The target is a DUF2019 domain-containing protein from Hyphomicrobiales.

Target sequence: MSNSQPTAKLTTEELVDRFAAIGIAQDEALLDNEIAKFNRLYRKKVAIETELRDRPGDQRRQLMALYDHPNMQVRLNAAKATRAIDMKKARALLEAITTSKHYPQAGDAGMALVAMDDGTYKLDGHLPPKPQR

Starting minibinder sequence: MKTPKELAVIAEVLEKRGIGAATIYHFLPPDYLPSVEEVKELLEKKGKDLSPEEKEEFVEAYKEVLEKLK

Predicted structure:
């Protein structure tokens, strides 16, 4: 059974819900040491980010609704995905995750902050070029 | 101990290549940069759910990390 689904057919609300579900599943995969699953979920998340970016008005802005989600992986994913939308708010959330000491998400957020501070991070560097229809 | 620059390079190279940055904590020792051969050994020991192709993708990402850190 294929794990790919056409993200272009989902509504923006459905994409946001799926983005949150991916973060929850990633958190579970990390607890269970299912690293291949974690990475496949990361790639699905990137596909959702890409589709939202390519919609009119850059619909990644809708992921900011997840900043107060109870799951730390969901919050981390949302913060990283919205740096191109509102760097100030995204940074503030990454800082909060780092200081929470909730590992491994705090470590991941810390690495992202270092990359942002030293210029290694390039906005949208993890996203592919806009896909052809 | 990895420096802030080393951490930043590792995380960004992995994510650019479709590998979540959290895998650093699973596969890489906390205090130093292993050789490529050590990483291959760690992937065999700790990456049993990875296909051979997925392991090679991580190795290629790590080679890029080492090149960027020169």

All structures and outcomes described here are computed predictions, plausible but not verified by measurement.

Q: The starting design is the current lead. Its Glu15, in helix 1, rests against the target's Tyr42, makes a backbone hydrogen bond to it, and forms a salt bridge with Lys80 while lying near the like-charged Asp108. Is E15Y favourable or unfavourable for binding?

A: Strongly unfavourable, by prediction, so the lead stays. The mutant cannot be placed on the target with confidence. Tyrosine removes the repulsion from Asp108 but also the charge that pairs with Lys80, which may matter more.

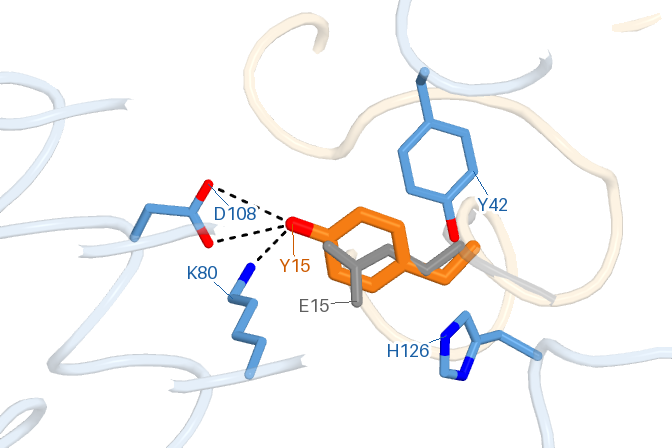
E15Y, with the old side chain in gray, the new one in orange, and target residues Tyr42, Lys80, Asp108 and His126 in blue. Only one of the repeated predictions is pictured each time, with dashes for its possible hydrogen bonds; the text counts only contacts that most of the models share.

Q: In the binder's helix 1, Val9 only grazes the target's Thr120, while Glu12 lies against Ala115, Thr120 and Tyr121. Would V9S+E12F compromise the binder's hold?

A: Yes, the predicted hold weakens, and the pair is dropped. Ser9 remains at the margin, and Phe12 keeps the target's Thr120 and Tyr121 but trades Ala115 for Gly125. A rigid ring may fit here less well than flexible glutamate, though the two replacements cannot be judged separately.

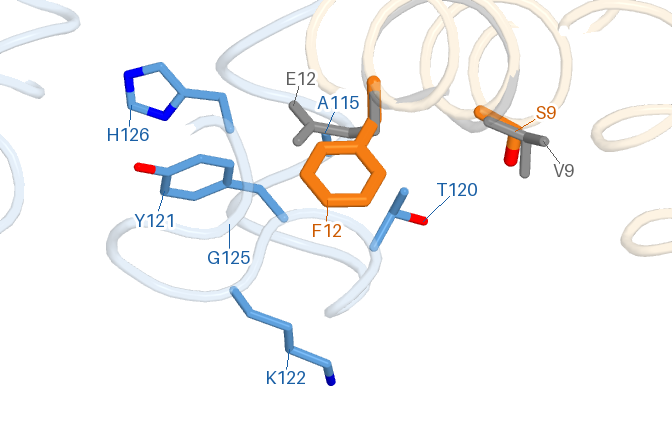
V9S+E12F, with target residues including Ala115, Thr120, Tyr121 and Gly125.

Q: The binder's His26, in helix 2, contacts the target's Asn33 and Ile35, and its Glu54, in helix 4, just brushes the target's Ala36. Would H26L+E54V bind better or worse than the current lead?

A: Far worse, the prediction says, and neither replacement is kept. No reliable bound arrangement emerges. Leucine cannot offer Asn33 a polar partner as histidine can, but losing the charge of Glu54 could also contribute.

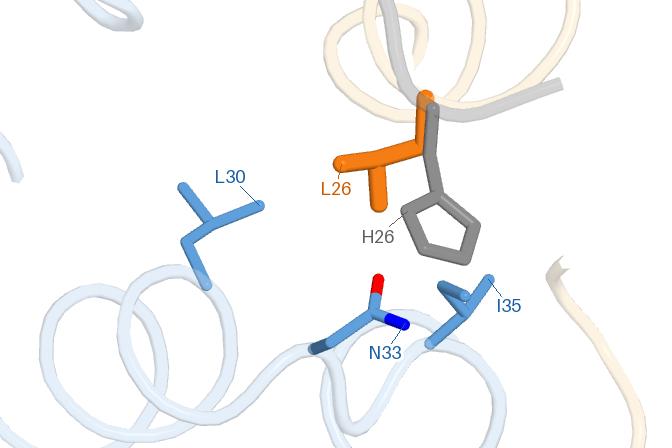
H26L beside the target's Leu30, Asn33 and Ile35.

Q: Tyr25, in the binder's helix 2, hydrogen bonds to the backbone of the target's Gly107 and packs against Gly107 and Met111. The binder's Val9 hardly reaches the target's Thr120. Should V9Q+Y25A bind worse than the current lead?

A: Yes, it is expected to bind worse, so the lead is unchanged. Gln9 is as peripheral as valine was, and Ala25 makes no lasting contact. A methyl group is probably too short to reach Gly107 and Met111, although an effect of V9Q cannot be excluded.

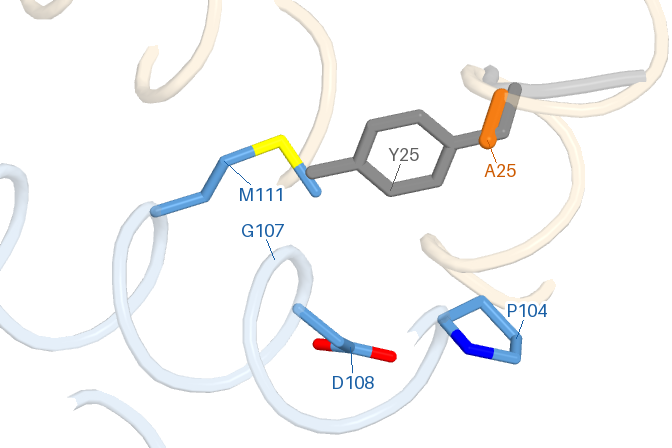
Y25A with the target's Pro104, Gly107, Asp108 and Met111.

Q: Ala8, in the binder's helix 1, sits against the target's Val114 and Ala115. Does A8Q help or hinder binding?

A: It is predicted to hinder binding severely and is discarded. The mutant finds no convincing position on the target. Alanine probably lets the helix lie close to this nonpolar patch, leaving little room for a longer, polar side chain.

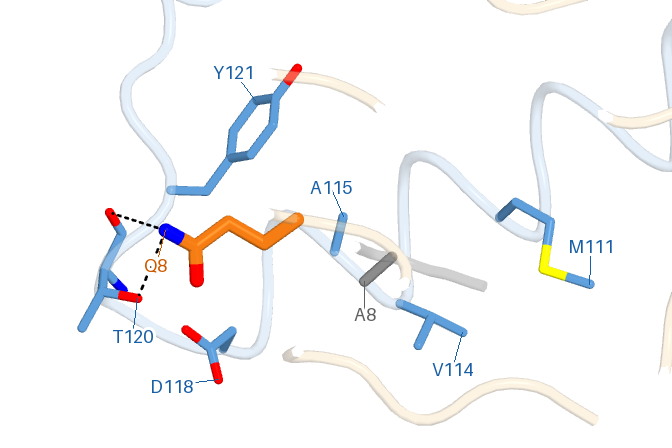
A8Q amid target residues including Met111, Val114, Ala115 and Asp118.

Q: Ile19, in the loop after the binder's helix 1, makes only glancing contact with the target's Asn39 and Tyr42. Is I19R likely to loosen the binder's grip?

A: Yes, the modelled grip is far weaker, and isoleucine stays. There is no dependable complex, and the faint original contacts do not explain so large a loss. Isoleucine may support the loop's shape, or arginine may be repelled by the target's nearby Arg43.

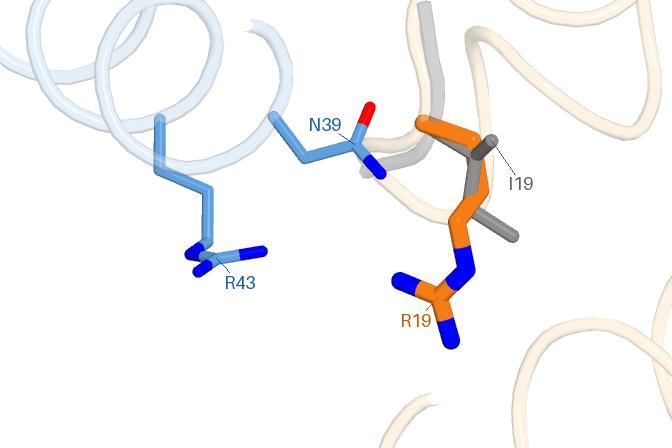
I19R near the target's Asn39 and Arg43.

Q: E15L puts a branched, nonpolar side chain where the binder's Glu15 meets the target's Tyr42 and Lys80. Would this mutant bind better or worse than the current lead?

A: Much worse, as computed, so it is set aside. The binder shifts, and Leu15 has no steady partner. Its Leu7 moves from the target's Met111 to Val114, its Ala21 picks up Asp108 and Met111, and its Ala8 leaves Val114 and Ala115. Since leucine is smaller than tyrosine, the missing charge seems a better explanation than bulk alone.

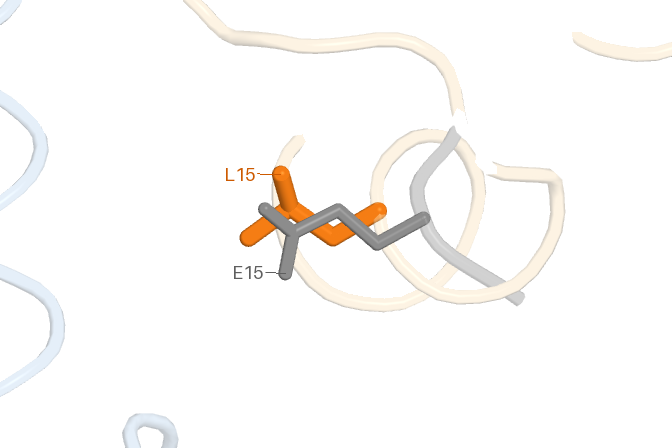
E15L, with the old binder laid onto the new pose and no target residue close enough to be drawn.

Q: The binder's loop residue Gly20 makes a backbone hydrogen bond to the target's Asn39. Should we expect weaker binding from G20L?

A: Yes, predicted binding is far weaker, and the lead stands. The way this mutant would sit on the target is uncertain. Glycine allows tight turns and close approaches, so a leucine side chain could distort the loop or push it away from Asn39.

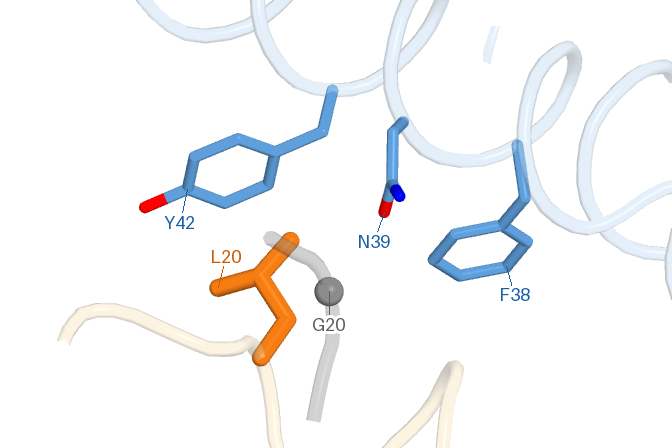
G20L beside the target's Phe38, Asn39 and Tyr42.

Q: V9S+E15F alters the binder's Val9, at the edge of the target's Thr120, and its Glu15, the partner of Tyr42 and Lys80. Is the pair favourable or unfavourable?

A: Very unfavourable for predicted binding, and it is not carried forward. No trustworthy placement is found. V9S is not tested alone, but the result fits the other losses of Glu15: a ring might pack against Tyr42, yet it cannot form the salt bridge.

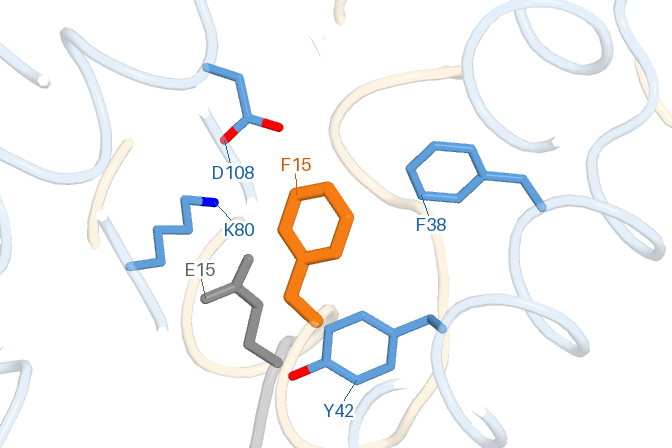
E15F with the target's Phe38, Tyr42, Lys80 and Asp108.

Q: Asp49, in a later binder loop, touches the target's Glu34 and Ala36 and hydrogen bonds to the backbone of Ile35 and Ala36. Would D49Y compromise the hold?

A: Yes, badly, according to the prediction, so aspartate remains. The mutant has no well-defined bound position. A short carboxylate suits the exposed backbone NH groups at the start of a target helix, and tyrosine probably cannot cap them in the same way.

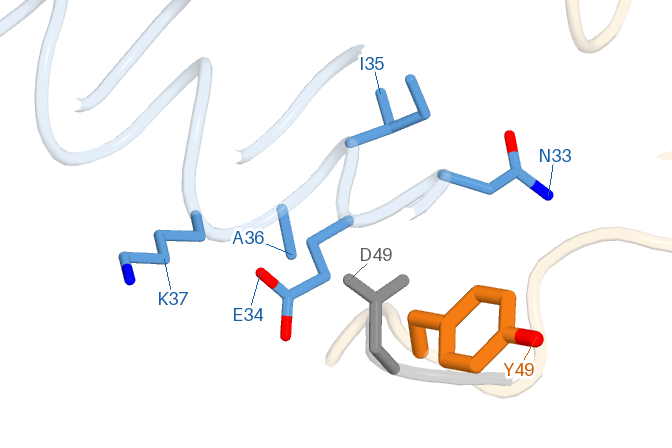
D49Y next to target residues Asn33 through Lys37.

Q: E15R reverses the charge of the binder's Glu15, which lies by the target's Tyr42, Lys80 and Asp108. Does it bind better or worse than the current lead?

A: Far worse by prediction, and it too is dropped, with no reliable complex to inspect. Arginine could in principle pair with Asp108, but it would also face the positive Lys80. Aromatic, aliphatic and basic replacements all suggest that this position needs its acid.

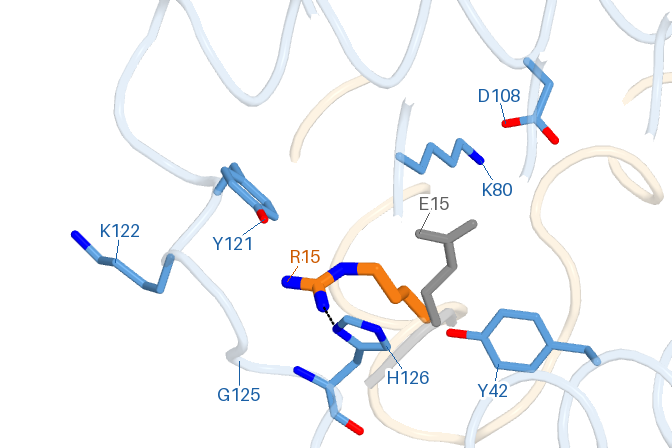
E15R with target residues including Tyr42, Lys80 and Asp108.

Q: The binder's Glu12 rests on the target's Ala115, Thr120 and Tyr121. Should E12H bind worse than the current lead?

A: Yes, modelled binding is worse, and glutamate is retained. His12 keeps only Thr120. The binder's Lys5 gains a salt bridge to the target's Asp118 and a hydrogen bond to Thr120, while its His26 loses the target's Asn33. Both rings tried at position 12 give up Ala115, so a flexible chain may follow this surface better.

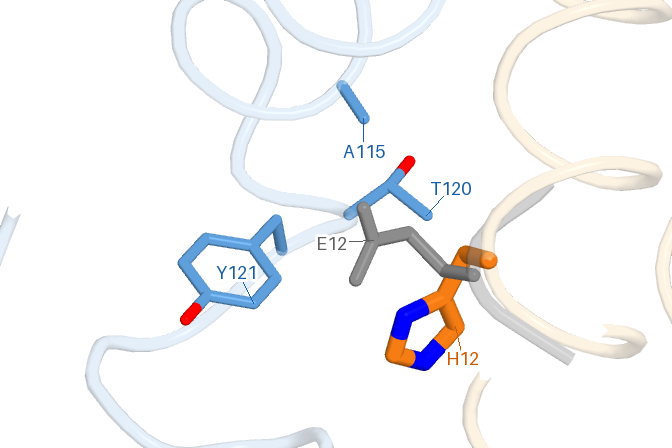
E12H against the target's Ala115, Thr120 and Tyr121.

Q: The binder's Tyr25 lies on the target's Gly107 and Met111 and hydrogen bonds to the Gly107 backbone. Is Y25Q favourable or unfavourable for binding?

A: Favourable, by prediction, and this mutant becomes the current lead. Gln25 still touches Gly107 and Met111, without the hydrogen bond. The binder's Pro4 gains the target's Asp117 and Asp118, and its Leu7 gains Val114, while its Ala8, Ala11 and Glu12 lose Val114, Met111 and Ala115 respectively. Glutamine may supply the reach that alanine lacks while letting helix 1 settle differently than the bulky ring does.

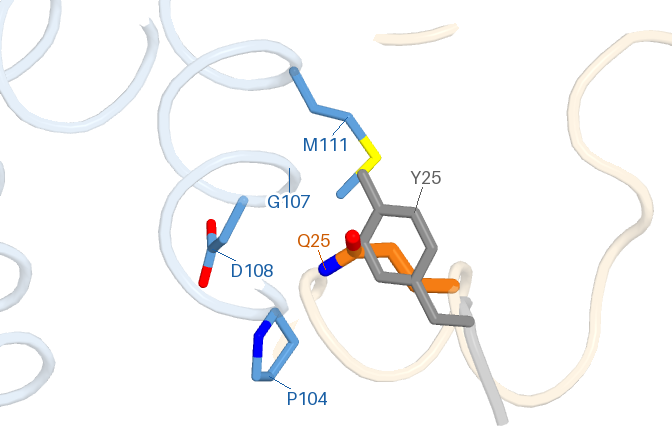
Y25Q with the target's Pro104, Gly107, Asp108 and Met111.

Q: In the current lead, Leu7 of helix 1 covers the target's Met111, Val114 and Ala115. Is L7A likely to weaken the hold?

A: Yes, the computed hold is much weaker, so leucine stays. Ala7 reaches only Met111, although the binder's Glu15 recovers its backbone hydrogen bond to the target's Tyr42. Shortening the side chain probably leaves this hydrophobic patch poorly filled.

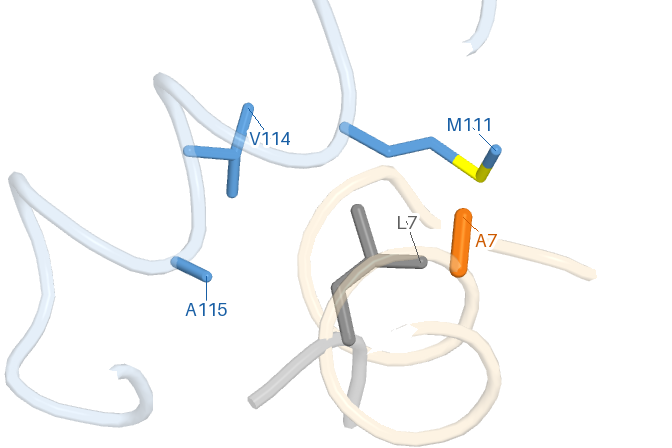
L7A facing the target's Met111, Val114 and Ala115.

Q: Pro4, early in the binder's helix 1, contacts the target's Val114, Asp117 and Asp118. Would P4F bind better or worse than the current lead?

A: Worse, as modelled, and it is not kept. Phe4 lies on the target's Gly110, Met111 and Val114. The binder's Ala8, Ala11 and Glu12 regain the contacts lost with Y25Q, but its Leu7 leaves Val114 and Ala115, and its Ala8 leaves Asp118. The ring may displace the helix, or proline may simply start it better.

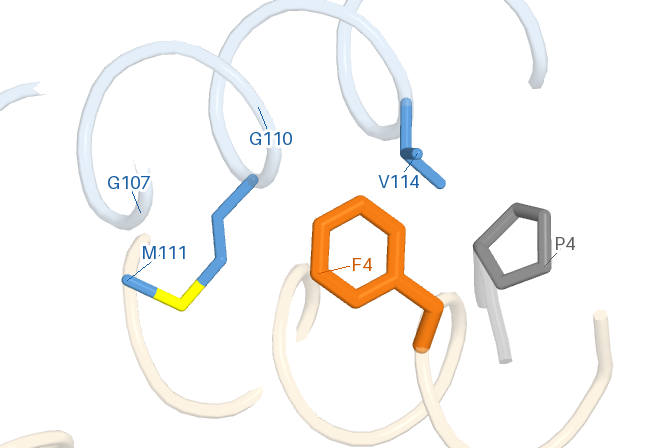
P4F, with the old binder laid onto the new pose, near the target's Gly107, Gly110, Met111 and Val114.

Q: The binder's Lys5, in helix 1, leans on the target's Asp118, and its Thr23, in helix 2, on the target's Ile35 and Phe38. Should K5H+T23N bind worse than the current lead?

A: No, it is predicted to bind better and takes over as the lead, with Y25Q retained. His5 hydrogen bonds to Asp118, while Asn23 keeps Ile35, gives up Phe38 and hydrogen bonds to the target's Asn39. The binder's Ala8 gains the target's Val114 and its Glu12 gains Ala115 and Thr120, whereas its Pro4 loses Asp117 and Asp118 and its Leu7 loses Val114. The new hydrogen bonds may secure both helices, but neither replacement can be credited alone.

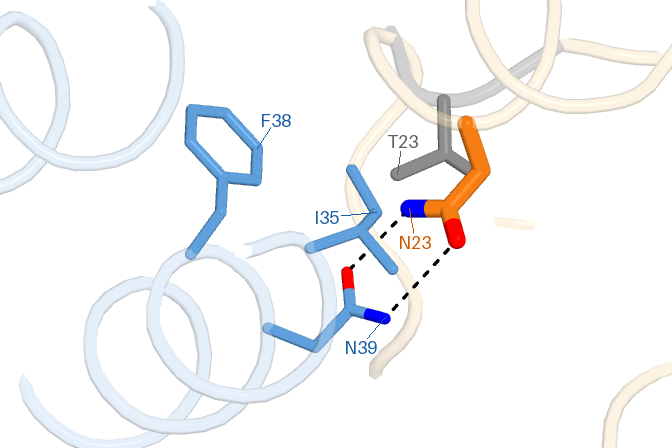
T23N beside the target's Ile35, Phe38 and Asn39.

Q: Phe27, in the binder's helix 2, presses against the target's Ile35. Would F27Y compromise the hold?

A: Yes, the predicted hold suffers greatly, and phenylalanine stays. Tyr27 still touches Ile35, and the binder's Glu57 even gains a salt bridge with the target's Arg43, so the contacts do not explain the loss. One possibility is that the added hydroxyl lacks a polar partner.

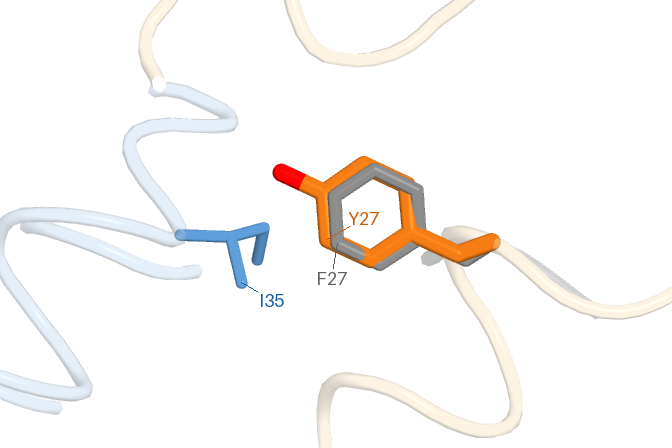
F27Y against the target's Ile35.

The best design overall carries K5H+T23N+Y25Q. It is predicted to bind far better than the start, with a confidently modelled interface.

Final sequence: MKTPHELAVIAEVLEKRGIGAANIQHFLPPDYLPSVEEVKELLEKKGKDLSPEEKEEFVEAYKEVLEKLK

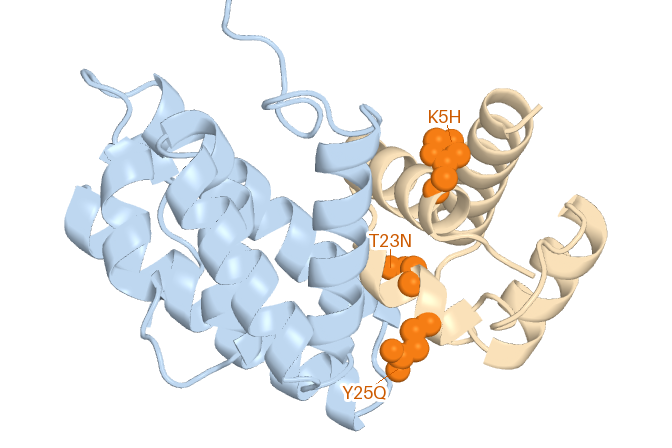
The whole final complex, with the target in pale blue, the binder in pale orange and the side chains that differ from the start as orange spheres.

Q: What does this target want from a binder?

A: The predictions favour close nonpolar packing of helix 1 on the target's Met111, Val114 and Ala115, using proline at binder position 4, leucine at 7 and a small alanine at 8. They favour glutamate at 12, facing the target's Ala115, Thr120 and Tyr121, and especially at 15, opposite its Lys80. In the binder's loops, they favour keeping Ile19, Gly20 against the target's Asn39, and Asp49 on the backbone of its Ile35 and Ala36.

Around the target's Ile35, the preferred binder residues are Phe27 and probably His26. Binder residues His5 and Asn23 are favoured as a pair, offering hydrogen bonds to the target's Asp118 and Asn39. Glutamine is preferred to tyrosine at 25, though it is not among the final design's steady contacts. The predictions argue against removing the acid at 15 or 49, adding bulk at 8 or 20, shortening 7, placing aromatic rings at 4 or 12, and using arginine at 19 or tyrosine at 27.